The target was an IPT/TIG domain-containing protein from Streptomyces scopuliridis.

Target sequence: MTVTTPGGNSNPEPFFYVNAPWVTSVSPAAGQFVGGGSVTITGLNLATVQAVDFGSNAGTITGVSDTTVTVTVPRADSVGTVPVTVIQSPGGNTDMPSAYTCLAGPGI

Starting minibinder sequence: SGYDVVVEEDSKNRVNIRVTNKNNPRDAMVFMFPPEKFGPGALSKKLSKEQLAMVREVVFRELVERGGLSPQEARAVVREVLEKLN

Predicted complex (target, then binder):
């Protein structure tokens, strides 16, 4: 058995076809700037995700699979849209410019 | 529809689609399609039937399954998405 990761793709030779992470969607793509909401990132090859950043602030990952990452949104620095960055090691980062909108509101 | 749809191509030639409920700004979804799906200039050329079908399938499924839209609502949003791609 030549399983190397829970990512589902563990074949050895020439083992590398690019299993690059793809993010297909972010839902919900908006929430209160105070944070605390849960966001689902859907895509492919996501099992190796180690962090998800909303702008400069790290979310708290609550679940990971090949096709989804669930993450609690952190408090934002301000209202407005921020990029969402999916961080994988190895494989680097996938950024989604303006993928999350931090809303002003009663929040609290 | 009751949703705002924005379709853009970014500097990495990804196609980004943002769908936002006009009556609830927290009800929003963002879709990203990598450049391999369409090639550069996706918004300025005619996409193939297969490319449009792929977009329709992915967006419709996610709107219903994660977005909570009825199939009728999702079809209306998808139609707007496809119009803005072509």
């Amino acid at each position: 058995m030549t399983v190397t990761t829970p990512g589902g793709n563990s074949n050895p030779e020439p083992f590398f076809y690019v299993n690059a992470p793809w993010v297909t969607s972010v839902s919900p793509a908006a929430g209160q700037f105070v944070g605390g909401g849960s966001v689902t990132i859907t895509g492919l090859n996501l099992a190796t995700v180690q962090a998800v950043d909303f702008g400069s602030n790290a979310g708290t990952i609550t679940g990971v699979s090949d096709t989804t990452v669930t993450v609690t949104v952190p408090r934002a620095d301000s209202v407005g849209t921020v990029p969402v960055t999916v961080i994988q090691s190895p494989g680097g980062n996938t950024d989604m410019p303006s993928a999350y909108t931090c809303l002003a509101g009663p929040g609290i | 529809s009751g949703y705002d749809v924005v379709v853009e191509e970014d500097s990495k030639n990804r196609v980004n689609i943002r769908v936002t409920n006009k009556n609830n700004p927290r009800d929003a979804m963002v879709f990203m399609f990598p450049p391999e799906k369409f090639g550069p200039g996706a918004l300025s050329k005619k996409l193939s039937k297969e490319q449009l079908a792929m977009v329709r399938e992915v967006v419709f499924r996610e709107l219903v399954e994660r977005g909570g839209l009825s199939p009728q609502e999702a079809r209306a949003v998808v139609r707007e998405v496809l119009e803005k791609l072509n």

All structures and binding outcomes here are predictions, with no experimental measurements behind them.

Step 1 made the replacement F31K in the binder's third strand, where the phenylalanine lay against target S25. F31K was predicted to weaken binding sharply. No reliable pose emerged; a long, charged side chain may have suited this strand-to-strand contact poorly.

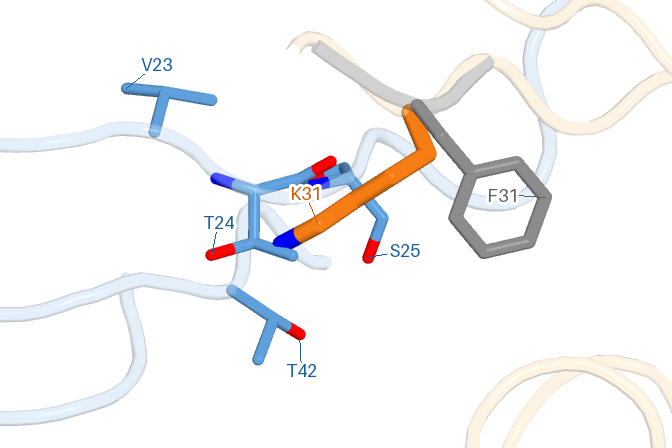
F31K overlaid on the parent's pose near target T24, S25 and T42, with the old side chain gray, the new one orange and target residues blue. Throughout, dashed lines are the polar contacts of just the one model drawn; a bond that most other predictions lack is treated as absent in the text.

Step 2 tried E62Y in the binder's first helix, where the glutamate rested on target T42. Owing to E62Y, the modelled complex weakened greatly. The binder could not be placed with confidence, perhaps because the ring was too bulky here.

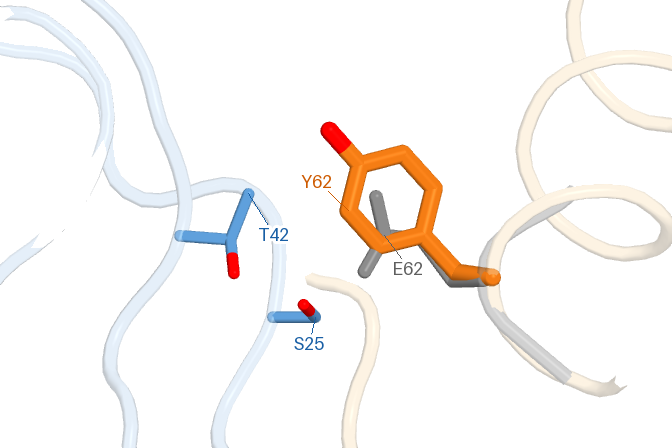
E62Y overlaid on the parent's pose, beside target S25 and T42.

Step 3 combined K12R, K37R and R66S. Binder loop residue K12 formed a salt bridge with target D95, loop residue K37 grazed target W22, and helical R66 leaned on target T40. Introduced into the parent sequence, these produced a predicted loss in binding. R12 kept the bridge and R37 settled against W22, while S66 only brushed target S27. Losing the T40 contact might have mattered, but no replacement was isolated.

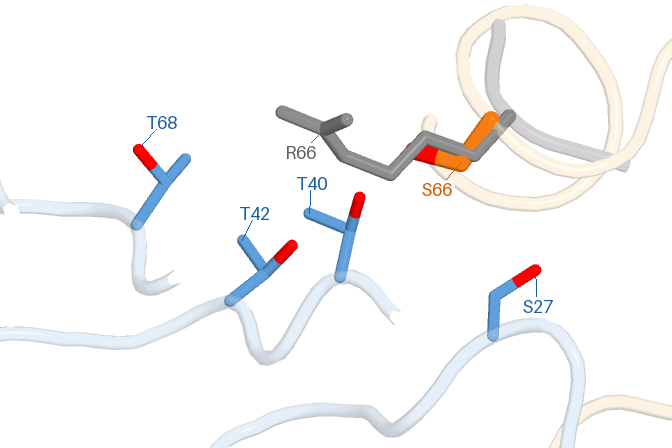
R66S with target S27, T40, T42 and T68.

Step 4 shortened the glutamate on target T42 with E62S. The E62S form was predicted to perform far worse than the parent sequence, and its pose was uncertain. Since both a small and a large uncharged residue had fared badly, the carboxylate may have mattered.

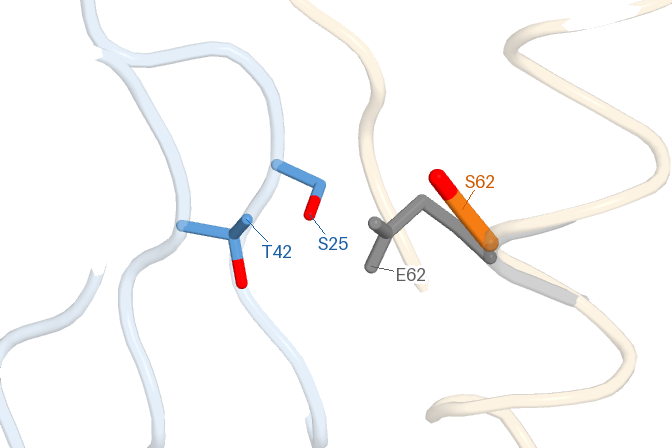
E62S overlaid on the parent's pose, near target S25 and T42.

Step 5 introduced P34F in the loop after the binder's third strand, where proline touched target W22. Predicted affinity fell steeply. No dependable pose was found; proline's rigidity may have shaped the loop, or phenylalanine may have crowded W22.

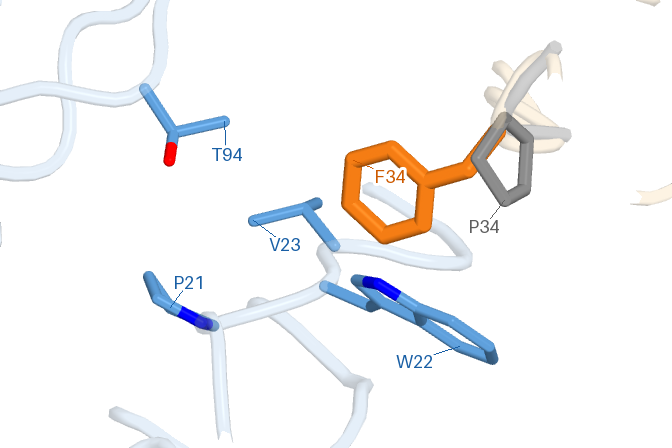
P34F overlaid on the parent's pose, with target P21, W22, V23 and T94.

Step 6 added a hydroxyl to the ring against target S25, through F31Y. The change greatly decreased the binder's computed affinity. The pose was again unresolved, possibly because the position had no room for a longer, polar-tipped side chain.

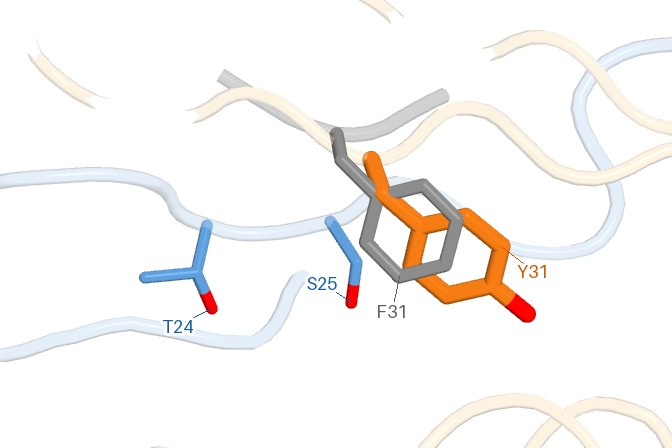
F31Y beside target T24 and S25.

Step 7 made the single replacement R66Q, removing the arginine on target T40. R66Q was predicted to strengthen binding, and the variant became the parent sequence. Q66 lightly touched target S27, T40 and T42. Such faint contacts explained little, though a neutral, mid-length side chain may have fitted these small polar residues more easily.

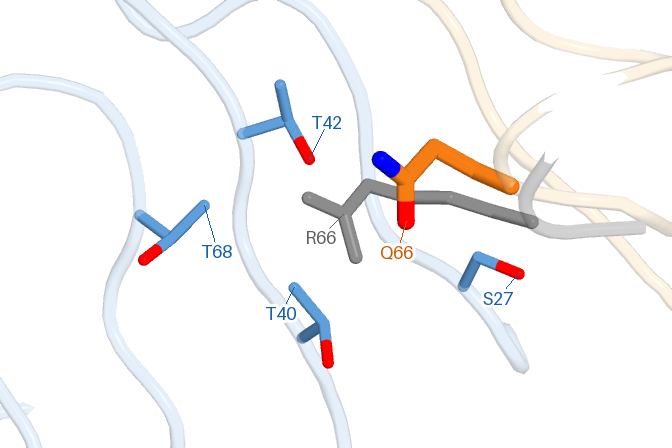
R66Q among target S27, T40, T42 and T68.

Step 8 joined K12R, A28V and K37H. Binder K12 bridged to target D95, third-strand A28 touched target A29 and hydrogen-bonded with it backbone to backbone, and K37 now lay on target W22. Owing to these replacements, the modelled complex weakened severely, leaving no trustworthy pose. A branched valine could have crowded the strand pairing, but its effect was not separable.

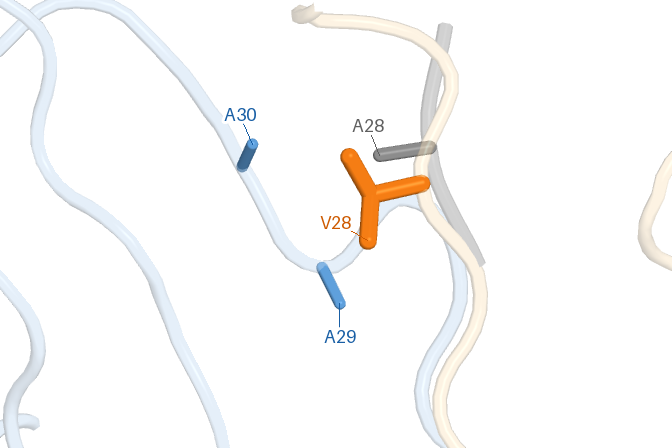
A28V next to target A29 and A30.

Step 9 grouped M29I, V64I and Q66N. Third-strand M29 touched target S27, helical V64 had no consistent target contact, and Q66 skimmed target S27, T40 and T42. In the parent sequence, the set produced a loss in predicted binding. I29 stayed on S27 and I64 remained out of contact. N66 hydrogen-bonded to T42 and, through a backbone contact, to S27, while binder E62 gained a hydrogen bond to target S25. These added bonds left the loss unexplained.

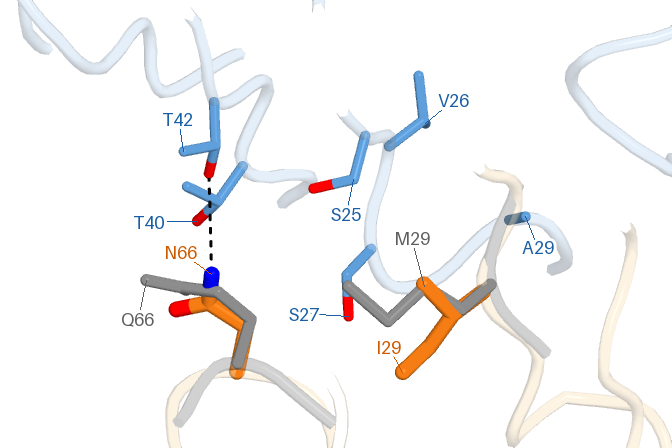
M29I and Q66N near target S25, S27, T40 and T42.

Step 10 tested K12A, removing the lysine paired with target D95. The K12A form was predicted to perform about on a par with the parent sequence and was not retained. A12 had no lasting target contact. The bridge seemed dispensable, perhaps because binder R14 also engaged D95.

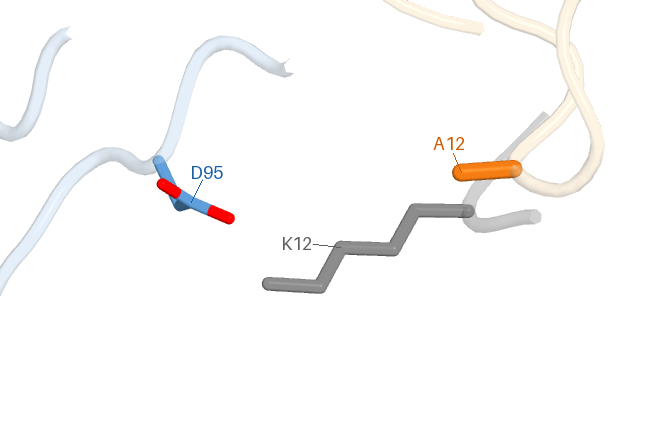
K12A and target D95.

Step 11 made E62D, shortening a glutamate that by now only grazed target S25 and T42. Predicted affinity went up, and E62D was carried forward. D62 hydrogen-bonded to target T24 and S25 and sat against S25 and T42. Binder R14, F33 and V58 also gained contacts with target P97, W22 and T24, respectively. The shorter side chain probably placed its carboxylate well among the hydroxyls and let the helix settle closer.

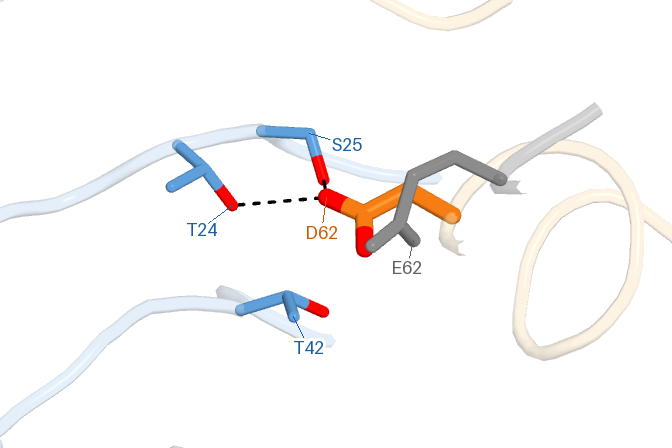
E62D with target T24, S25 and T42.

Step 12 combined S11D, N16I and R26M. Neither loop residue S11 nor second-strand N16 steadily touched the target, while loop residue R26 lay across target Q32 and L103. Together the changes increased the binder's predicted affinity, and all entered the parent sequence. D11 remained out of contact, I16 met target P97, and M26 covered target G31 as well as Q32 and L103. Binder R18 also came to rest on target S98, and M54 on target W22. Added nonpolar packing was a plausible cause, though no single replacement could be credited.

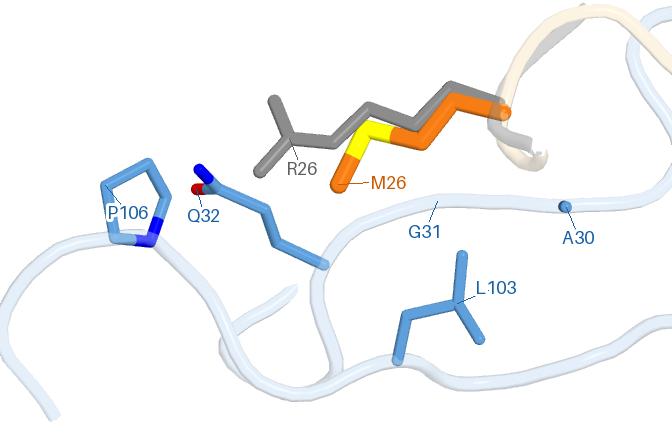
R26M near target G31, Q32, L103 and P106.

Step 13 introduced F38L at a binder loop position without regular target contact. F38L was predicted to strengthen binding and was kept. L38 did not engage the target either, and the packing of binder R18 on target S98 and binder P34 on target W22 disappeared. The contacts did not account for the gain, which may have come from within the binder.

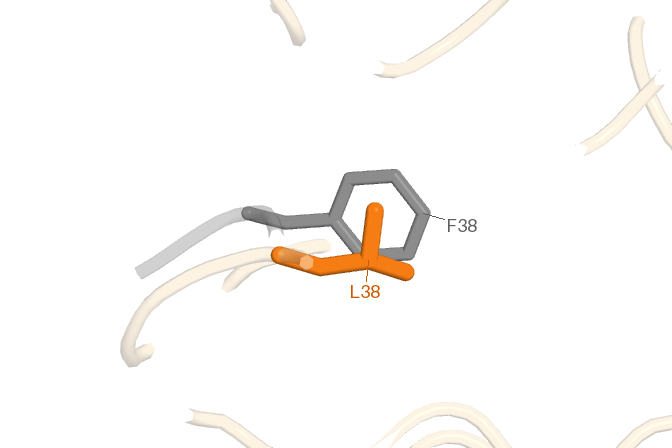
F38L, with no target residue close enough to be drawn.

Step 14 brought together M26E, K37M and D62L. Binder M26 covered target G31, Q32 and L103, K37 touched target W22, and D62 hydrogen-bonded to target T24 and S25 while contacting T42. Owing to this combination, the modelled complex weakened. E26 lost Q32, M37 stayed on W22, and L62 kept only T42. Binder P34 returned to W22, but F33, M54 and V58 left it. Either the lost hydrogen bonds or the thinner packing could have contributed.

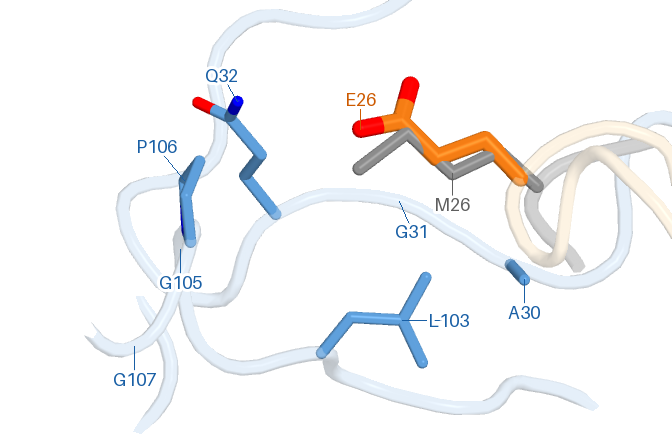
M26E near target G31, Q32, L103 and P106.

Step 15 tried F33N, replacing the third-strand ring that lay on target W22. Introduced into the parent sequence, it produced a large predicted loss in binding. N33 made no stable target contact. Binder M54 and V58 slipped off W22, although P34 regained it, and D62 stopped packing against target S25. F33 had probably organized a hydrophobic cluster around the tryptophan.

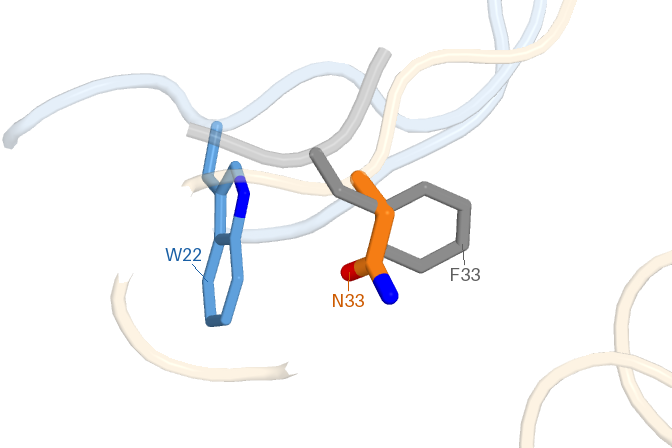
F33N beside target W22.

Step 16 returned to the phenylalanine on target S25 with F31T. The F31T form was computed to perform much like the parent sequence and was not adopted. T31 only brushed target T24 and S25; binder M29 picked up S25, while A28 lost its packing on target A29. In this parent the ring was apparently unnecessary, and a compact, uncharged, strand-favoring residue sufficed.

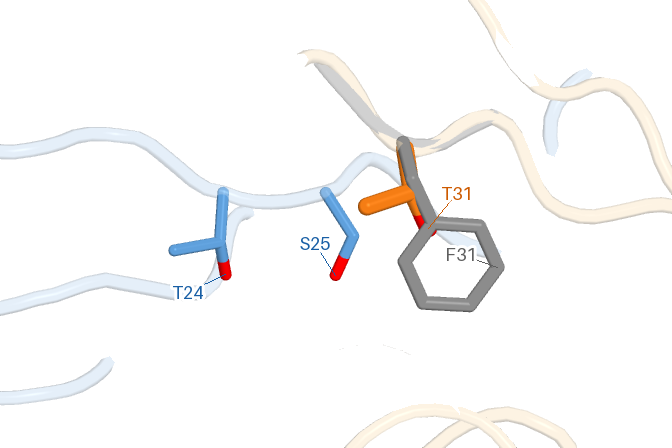
F31T near target T24 and S25.

Step 17 made D10Y in the binder's first strand, where aspartate just reached target P97. Predicted affinity stayed about the same, and the parent sequence was unchanged. Y10 lay against P97 and hydrogen-bonded to target S98. These peripheral contacts may only have offset the cost of fixing the tyrosine in place.

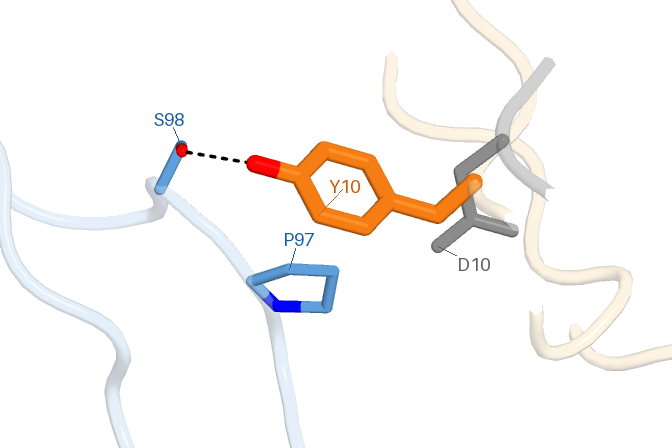
D10Y with target P97 and S98.

Step 18 tested D62L alone, replacing the aspartate that hydrogen-bonded to target T24 and S25 and touched T42. The change decreased the binder's predicted affinity. L62 retained only T42, and binder F33, M54 and V58 again lost target W22. Leucine's side chain cannot hydrogen-bond, and the carboxylate had likely helped hold the neighboring cluster in position. This replacement could have accounted for the loss in step 14.

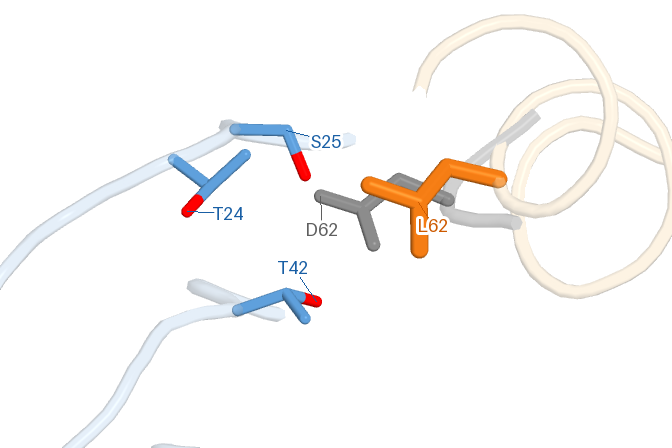
D62L beside target T24, S25 and T42.

Step 19 placed an acid at the position packed against target S25, with F31D. F31D was predicted to weaken binding. D31 still touched S25, but binder D62 lost its hydrogen bond to S25 and its contact with target T42, and V58 left target W22. The new charge may have repelled D62, and aspartate is also a poor strand former.

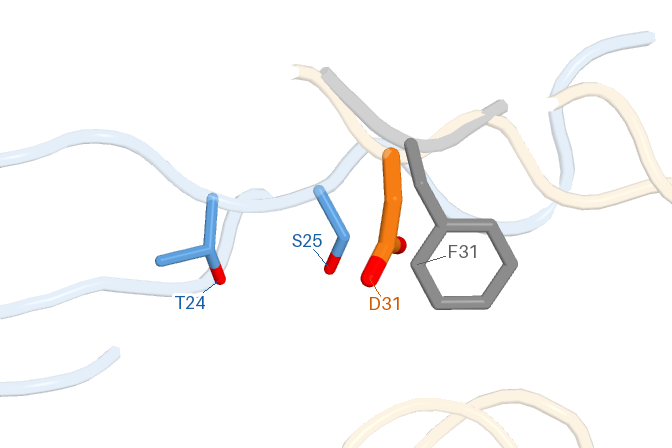
F31D near target T24 and S25.

The best design was the one from step 13, carrying S11D, N16I, R26M, F38L, E62D and R66Q. It had a confidently modelled interface and was predicted to bind far better than the starting minibinder.

Final sequence: SGYDVVVEEDDKNRVIIRVTNKNNPMDAMVFMFPPEKLGPGALSKKLSKEQLAMVREVVFRDLVEQGGLSPQEARAVVREVLEKLN

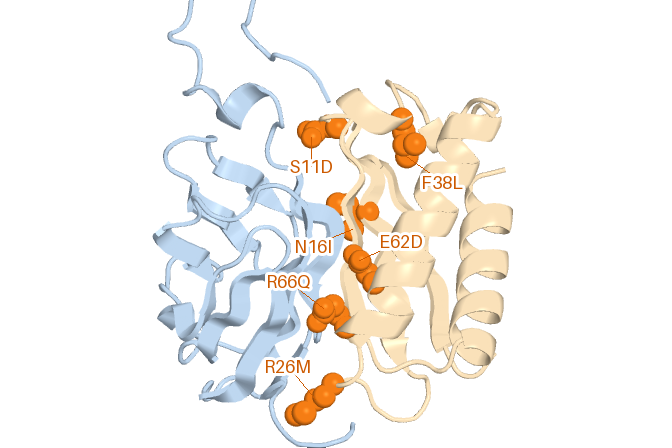
The final complex, with the target pale blue, the binder pale orange and side chains that differ from the start as orange spheres.

The predictions favored a binder that paired strands with this target, with backbone hydrogen bonds from binder A28, V30 and M32 to target A29, V26 and T24. They favored a short carboxylate at binder position 62, facing target T24, S25 and T42, and glutamine at 66, near target S27. Target W22 was best enclosed by aromatic F33 together with binder M54, V58 and K37. At the margins, the best design set nonpolar I16 on target P97 and P25 and M26 on target L103, while binder R14 and R18 engaged target D95 and the S98 backbone. The K12 salt bridge and the extra contacts from Y10 made little predicted difference.

The predictions argued against tyrosine, serine or leucine at binder position 62, a small polar residue at 33 and phenylalanine in place of P34. At position 31 they accepted phenylalanine or threonine, but disfavored tyrosine and a charge of either sign.